Researcher: Which surface does this nanobody cover on the Toprim domain-containing protein from Novosphingobium?

Target: MGDPRGSVVQLGAPASDTMNLAEGFEDAESAIVLNNLSGCAAVCGVERYASIFIPDHVRRVVIYSQHGRAAADAIERGSENLTANGRALEIVSPPPRCDWNDALMAKLKARA

Starting nanobody: QVQLVESGGGLVQAGDSLRLSCAASGLTFSKYVMGWFRQAPGREREFVASIYKNIITTYGTDSVKGRFAISRDNAKNTMYLQMNSLKPEDTAVYYCAAKRYSSYDDNYDYWGQGTQVTVSS

Folding the sequences together gives this model.
């Protein structure tokens, strides 16, 4: 049996009332390191924001998003699902003109 | 016709809090992305946060991480930036800006005059 449509892939530990999301594995890993998160889940395709399962205890959804139109449009199309039950929705973006991996690589090089 | 007026800036000590306000006229918040930007001397203007409907966007960088919070009051047509644990590097002119929602265009159409925030050590 493959992944259910509502499933996400959790990296690290979930926070108790916050669900941290990213598009893919690499994005989720970079977001965890750069933002000192306990964990982040990959949705594995931005269109899935509209259909992923969000547990009832989650009061706040944070998306560590890439820049660009495709990500922004997908989040808006999924916003009804993401904000259901009065949940707060926040988008955290990497620095301008880079993706999350670029930002991580730049930070690691600055430390060297 | 559209006017954005910032207020709440000033001189404060490191560790203090300030709340900036942006009063808007000539537009309705529900149709616009409202944002805060800042520009320190000798630096490019940088995005701080934006709000569109109930969606908040920030950059996940160390500079303002977890210290600044954007909000709005639709009845007053006013946006806020709560700034906590201020640091000298937060010293800048803070601008309120607005654009119509467009997922491909990062340019803001309307800008306020700016309010100076100065944080001394």

Modeller: It covers a strand, Leu89 to Ser93, and the neighbouring helix bearing Glu76. The binder's CDR2 pairs with that strand through backbone hydrogen bonds, while CDR3 reaches the helix. Numbering is sequential along each chain. All structures and outcomes here are computed, and none has been checked by experiment.

Researcher: The first trial is Ser102→Phe + Ser103→Asn in the binder's CDR3. Ser102 has no stable contact, and Ser103 grazes target Arg69. What is the verdict?

Modeller: Favourable; predicted binding goes up, and this becomes the parent sequence. Phe102 packs against target Ala72, Ile75, Glu76 and Ile91, although binder Tyr101 loses Glu76. Asn103 makes only glancing contacts, so covering this largely hydrophobic patch probably matters more, though the mutations are not separated.

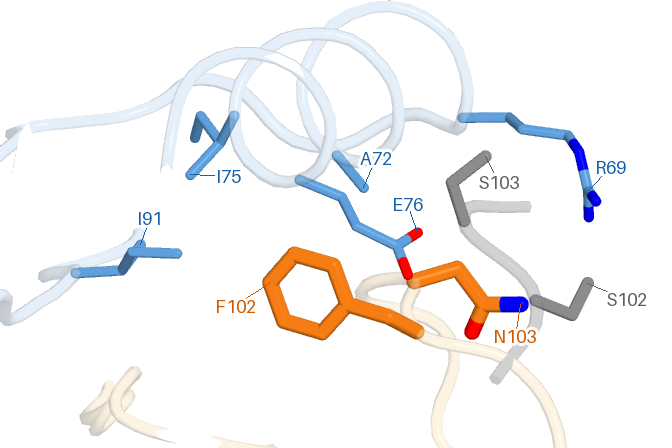
Ser102→Phe + Ser103→Asn near target Ala72, Ile75, Glu76 and Ile91, with old side chains gray, new ones orange and target residues blue. Each close-up shows one of several predicted models, with close polar atoms joined by dashes; the text goes by what most predictions agree on, which may be fewer bonds.

Researcher: In CDR2, Tyr59 rests against target His67, Ser93 and Pro96. Is Tyr59→Ser beneficial, detrimental or neutral?

Modeller: Strongly beneficial in the prediction, and it is kept. Ser59 only brushes target Ser93, but the binder's framework gains: Asp62 forms a salt bridge with target Lys107, and Lys65 hydrogen-bonds to target Asn35 and the Leu34 backbone. Removing the ring may let the framework settle closer.

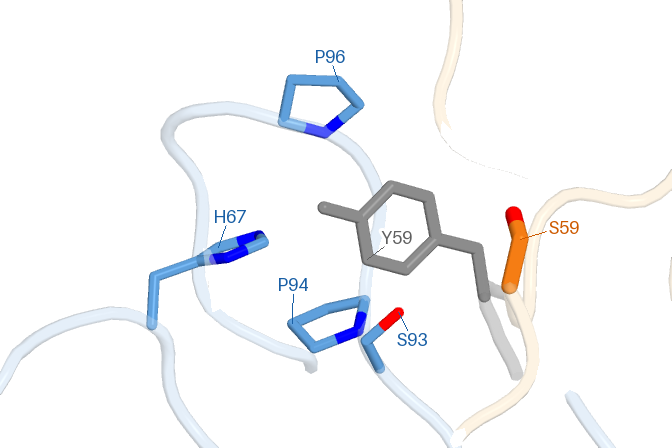
Tyr59→Ser beside target His67, Ser93 and Pro96.

Researcher: Thr57 in CDR2 packs against target Ile91, and Ser59 skims Ser93. Does Thr57→Ile + Ser59→Phe enhance binding?

Modeller: No, predicted binding is greatly diminished, so the parent sequence stays. No reliable pose emerges to explain it, though restoring a ring at 59 may bring back crowding.

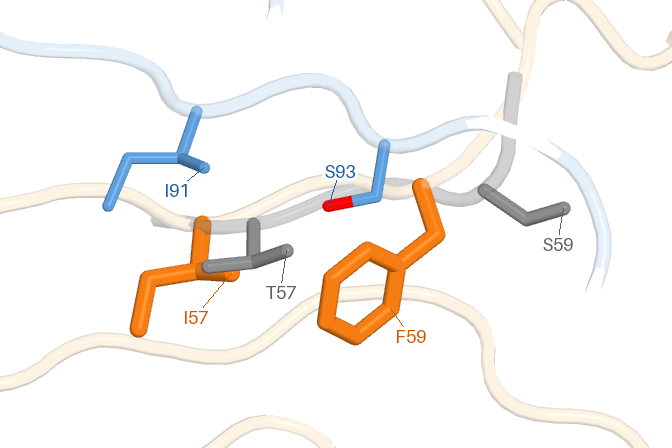
Thr57→Ile + Ser59→Phe with target Ile91 and Ser93.

Researcher: Tyr52 in CDR2 packs against and hydrogen-bonds to target Glu76, while Ile56 pairs with the Ile91 backbone. Would Tyr52→Leu + Ile56→Met gain or lose affinity?

Modeller: It is expected to lose a great deal and is dropped. Met56 keeps the pairing, but Leu52 has no lasting contact, and binder Phe102 leaves the helix. Binder Lys53 gains a salt bridge to Glu76, apparently too little to replace the tyrosine's ring and hydroxyl.

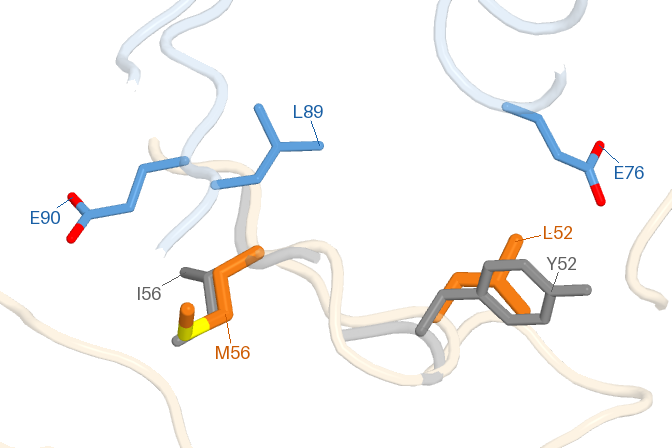
Tyr52→Leu + Ile56→Met near target Glu76, Leu89 and Glu90.

Researcher: With Tyr52 still on target Glu76 and Ser59 by Ser93, would Tyr52→Arg + Ser59→Asp raise or lower binding?

Modeller: Lower it sharply, by prediction, so neither is kept. Arginine could in principle pair with glutamate, but there is no trustworthy pose to show which new charge is at fault.

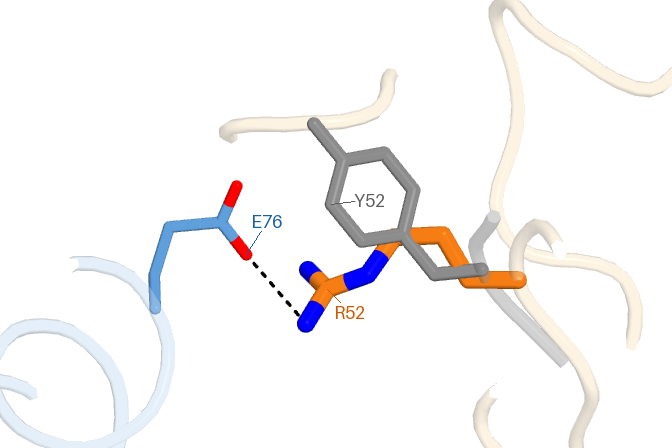
Tyr52→Arg beside target Glu76.

Researcher: Thr57 touches target Ile91, and Phe102 covers Ala72, Ile75, Glu76 and Ile91. How would you judge Thr57→Asn + Phe102→Tyr?

Modeller: Very unfavourable; modelled binding falls, and the pair is discarded. Asn57 keeps Ile91 and adds a hydrogen bond to target Ser93, but Tyr102 retains only Glu76. Its hydroxyl may be unwelcome on the hydrophobic patch.

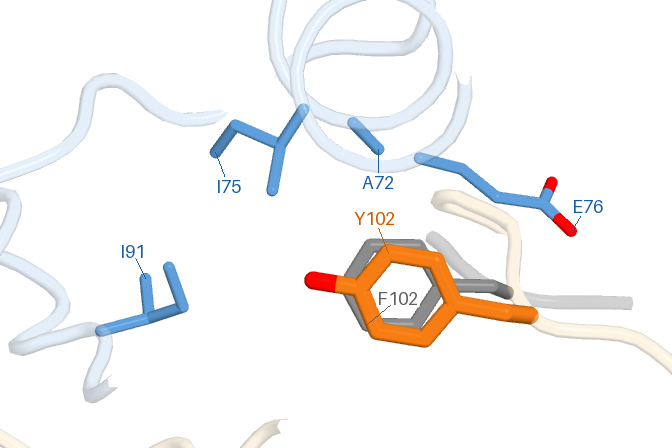
Phe102→Tyr with target Ala72, Ile75, Glu76 and Ile91.

Researcher: In CDR2, Ile56 bonds through its backbone to target Ile91, and Thr58 to Ile91 and Ser93. Which label fits Ile56→Thr + Thr58→Leu?

Modeller: Neutral in the prediction, so the parent sequence stands. The strand pairing persists, Thr56 also bonds to target Leu89, and Leu58 touches Glu90. These positions seem to work mainly through their backbones, leaving some freedom in the side chains.

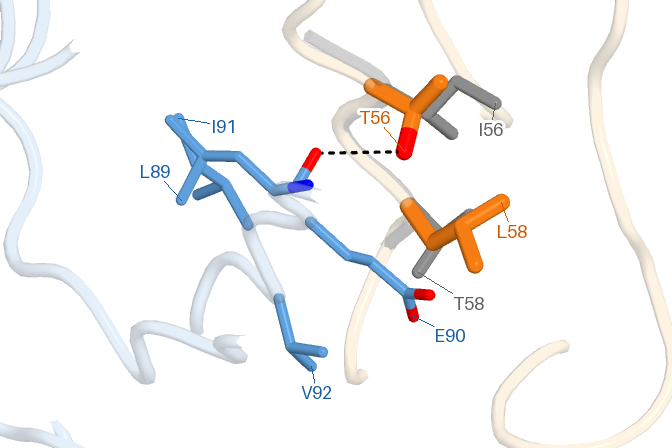
Ile56→Thr + Thr58→Leu along target Leu89 to Val92.

Researcher: Thr57 lies on target Ile91, and Tyr104 in CDR3 on His67. Is binding enhanced by Thr57→Arg + Tyr104→Phe?

Modeller: Yes, it is predicted to be, and both enter the parent sequence. Arg57 keeps Ile91 and hydrogen-bonds to target Ser93. Phe104 spreads over target Ser65, Gln66, His67, Ala71, Ala72 and Ile91, perhaps because a ring without a hydroxyl is easier to bury. Binder Tyr52 and Phe102 give up some packing. Either mutation could account for the gain.

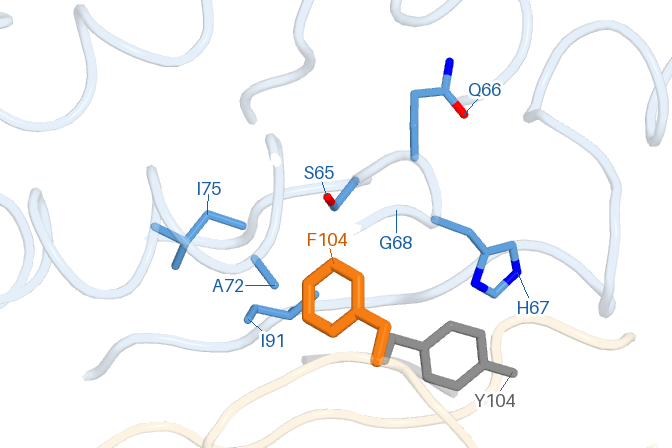
Tyr104→Phe among target Ser65, Gln66, His67, Ala72 and Ile91.

Researcher: Ile55 in CDR2 packs against target Leu89 and Ile91, and Ile56 pairs with their backbones. Is Ile55→Val + Ile56→Phe likely to gain or lose affinity?

Modeller: The prediction is a loss, so it is set aside. Those contacts all survive and Phe56 adds target Glu90, leaving the drop unexplained. The shorter valine might fill the space less well.

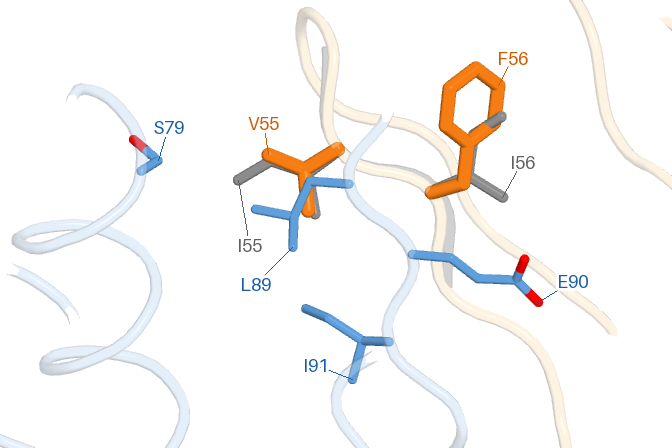
Ile55→Val + Ile56→Phe beside target Leu89, Glu90 and Ile91.

Researcher: Ser59 lightly touches target Val92 and Ser93. Which way would Ser59→Ala move binding?

Modeller: Neither way, by prediction, and serine stays. Ala59 still grazes Ser93, suggesting that smallness matters here more than the hydroxyl.

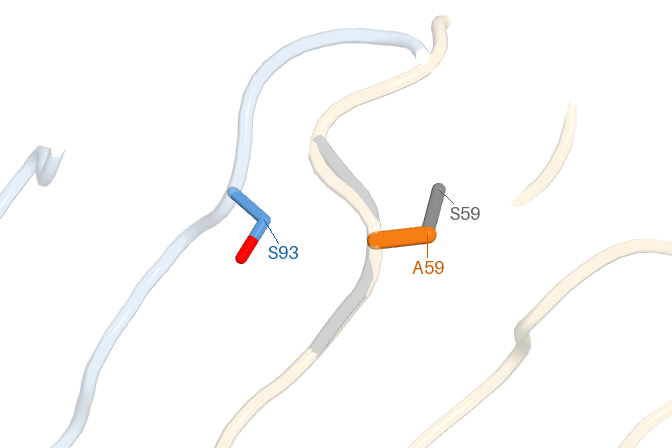
Ser59→Ala next to target Ser93.

Researcher: Arg57 contacts target Ile91 and Ser93, with Ser59 just reaching the same strand. What is the verdict on Arg57→Thr + Ser59→Tyr?

Modeller: Highly unfavourable; computed binding goes down, and the pair is rejected. Thr57 lacks the Ser93 bond, and Tyr59 meets target Pro96. Binder Tyr52 and Phe102 regain packing, but the framework loses its hold on target Arg97, Pro95 and Leu34. That again suggests a bulky residue at 59 props the framework away.

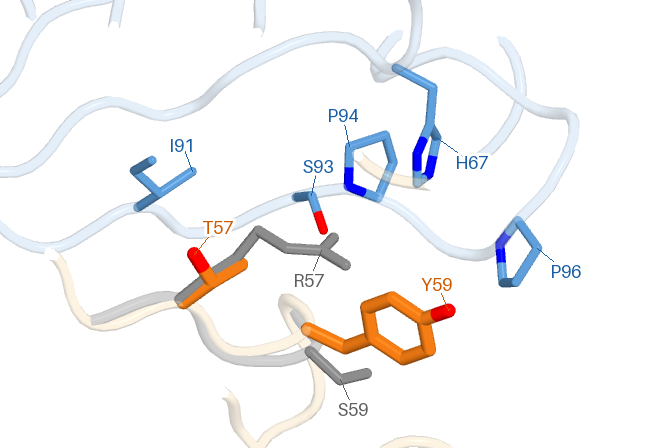
Arg57→Thr + Ser59→Tyr near target Ile91, Ser93 and Pro96.

Researcher: Asn54 in CDR2 packs against and hydrogen-bonds to target Thr83. How would you label Asn54→Leu?

Modeller: Neutral, as modelled, and it is not adopted. Leu54 keeps the packing without the hydrogen bond, so that bond probably adds little, or the hydrophobic contact compensates.

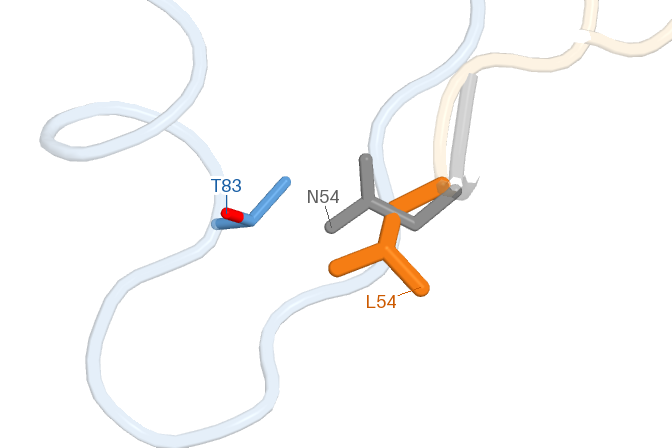
Asn54→Leu beside target Thr83.

Researcher: Arg57 holds target Ile91 and Ser93, while Phe102 sits on Ala72 and Glu76. Does Arg57→His + Phe102→Leu strengthen binding?

Modeller: No, predicted binding is much diminished, and the parent sequence remains. His57 keeps both partners, but Leu102 touches only Glu76. Binder Lys65 also loses target Leu34, and Phe104 loses target Ser65. Leucine may be too small to replace the ring, though histidine could contribute.

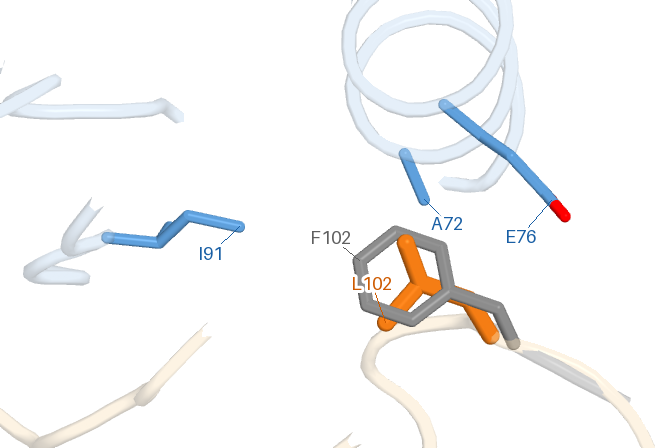
Phe102→Leu with target Ala72, Glu76 and Ile91.

Researcher: Asn54 bonds to target Thr83, and Phe102 spans Ala72 and Glu76. Would Asn54→Lys + Phe102→Leu gain or lose affinity?

Modeller: A large loss is expected, so it is not kept. Lys54 only packs against Thr83, and Leu102 reaches just Ala72. New contacts elsewhere, including a salt bridge from binder Lys53 to Glu76, do not compensate. Leu102 is common to two heavy losses, which implicates it without isolating it.

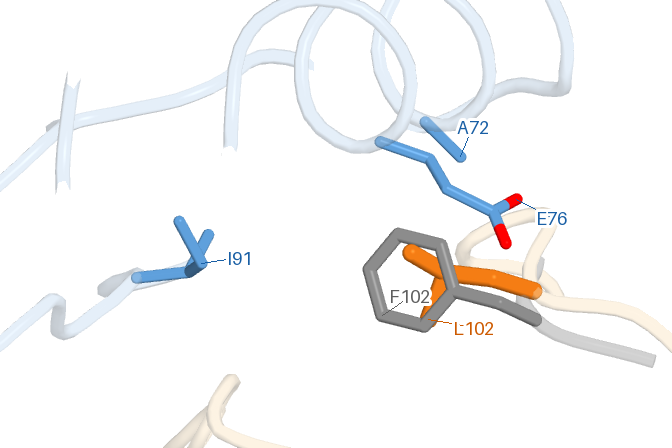
Phe102→Leu shown against target Ala72, Glu76 and Ile91.

Researcher: Would Arg57→Val alone raise or lower binding, given that arginine packs against target Ile91 and bonds to Ser93?

Modeller: Lower it, the prediction says, so arginine stays. Val57 keeps Ile91 but cannot make the hydrogen bond. Binder Ile55 shifts from target Leu89 to Ile75 and Ser79, and Phe104 loses target Ser65. Arginine's reach and polar tip appear to help seat the loops.

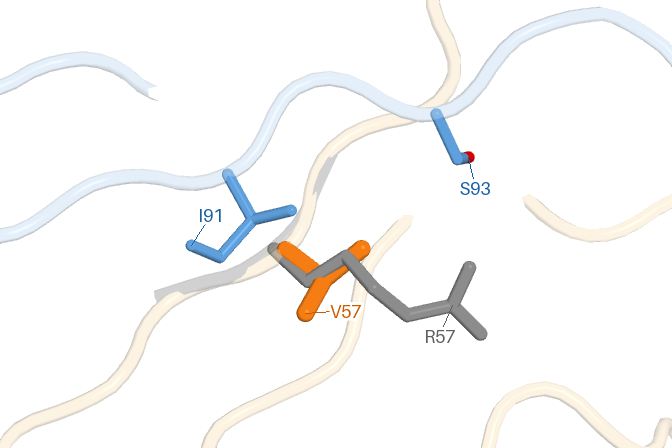
Arg57→Val beside target Ile91 and Ser93.

Researcher: Thr58 pairs with the target strand, and Phe104 nestles among target Ser65 to His67, Ala71, Ala72 and Ile91. Your verdict on Thr58→Ile + Phe104→Glu?

Modeller: Very unfavourable; predicted binding drops, and both are discarded. Ile58 keeps the pairing and adds target Glu90 and Val92. Glu104 hydrogen-bonds to target His67 and Ser93 but packs only against His67. Trading a broad nonpolar contact for a charge is the likelier cause.

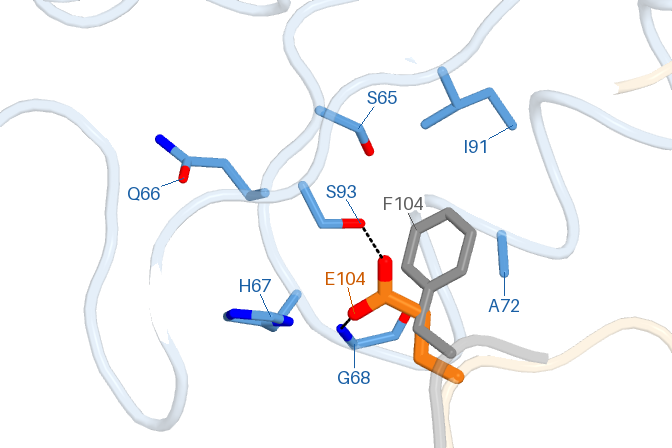
Phe104→Glu among target Ser65, His67, Ala72, Ile91 and Ser93.

Researcher: Arg57 engages target Ile91 and Ser93, and Phe102 engages Ala72 and Glu76. Is Arg57→Trp + Phe102→Thr beneficial, detrimental or neutral?

Modeller: Severely detrimental in the model, so the parent sequence holds. Trp57 keeps only Ile91, and Thr102 has no persistent contact. Binder Tyr52 loses its bond to Glu76 and Phe104 loses some packing, which probably outweighs new contacts from binder Thr58 and Tyr101.

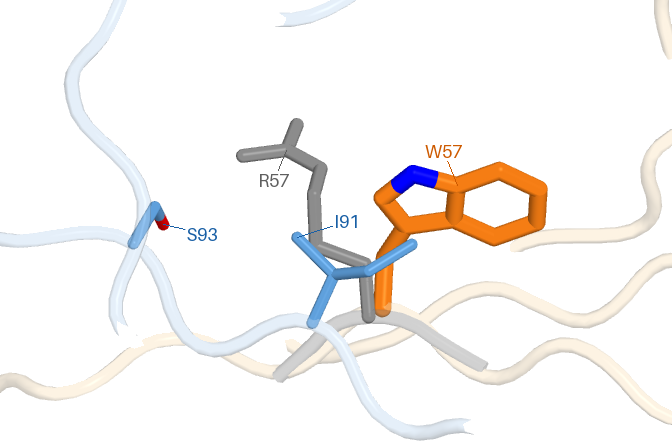
Arg57→Trp near target Ile91 and Ser93.

Researcher: Which design comes out best overall?

Modeller: The one carrying Thr57→Arg + Tyr59→Ser + Ser102→Phe + Ser103→Asn + Tyr104→Phe. It is predicted to bind far better than the start, with a confidently modelled interface.

Final nanobody: QVQLVESGGGLVQAGDSLRLSCAASGLTFSKYVMGWFRQAPGREREFVASIYKNIIRTSGTDSVKGRFAISRDNAKNTMYLQMNSLKPEDTAVYYCAAKRYFNFDDNYDYWGQGTQVTVSS

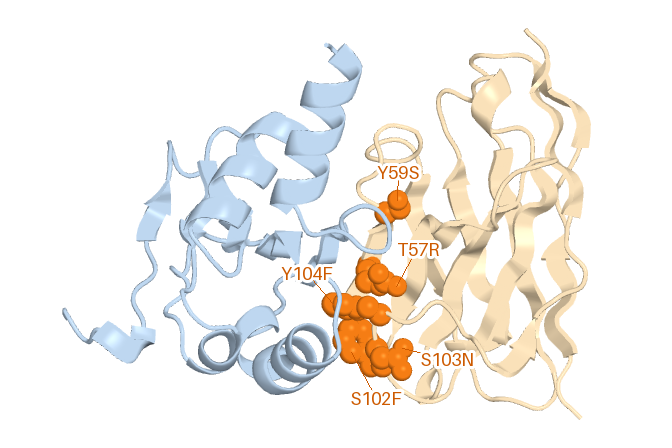
The whole final complex, with the target pale blue, the binder pale orange and side chains that differ from the start as orange spheres.

Researcher: What does this target want from a binder?

Modeller: The predictions favor backbone pairing from binder positions 56, 58 and 60 to target Leu89, Ile91 and Ser93, with some side-chain freedom at 56 and 58. Ile55 lies over that strand, and Arg57 both packs against Ile91 and bonds to Ser93. Position 59 does best small and uncharged, as serine or alanine, apparently letting binder Glu44, Asp62 and Lys65 reach target Arg97, Lys107 and Asn35.

They also favor binder Tyr52 bonding to target Glu76, and phenylalanines at 102 and 104 covering the surface around target Ala72. Binder position 54 accepts asparagine or leucine.

They argue against valine at 57, bulk at 59, replacing Tyr52, and smaller or more polar residues at 102 and 104, although much of that evidence comes from paired mutations.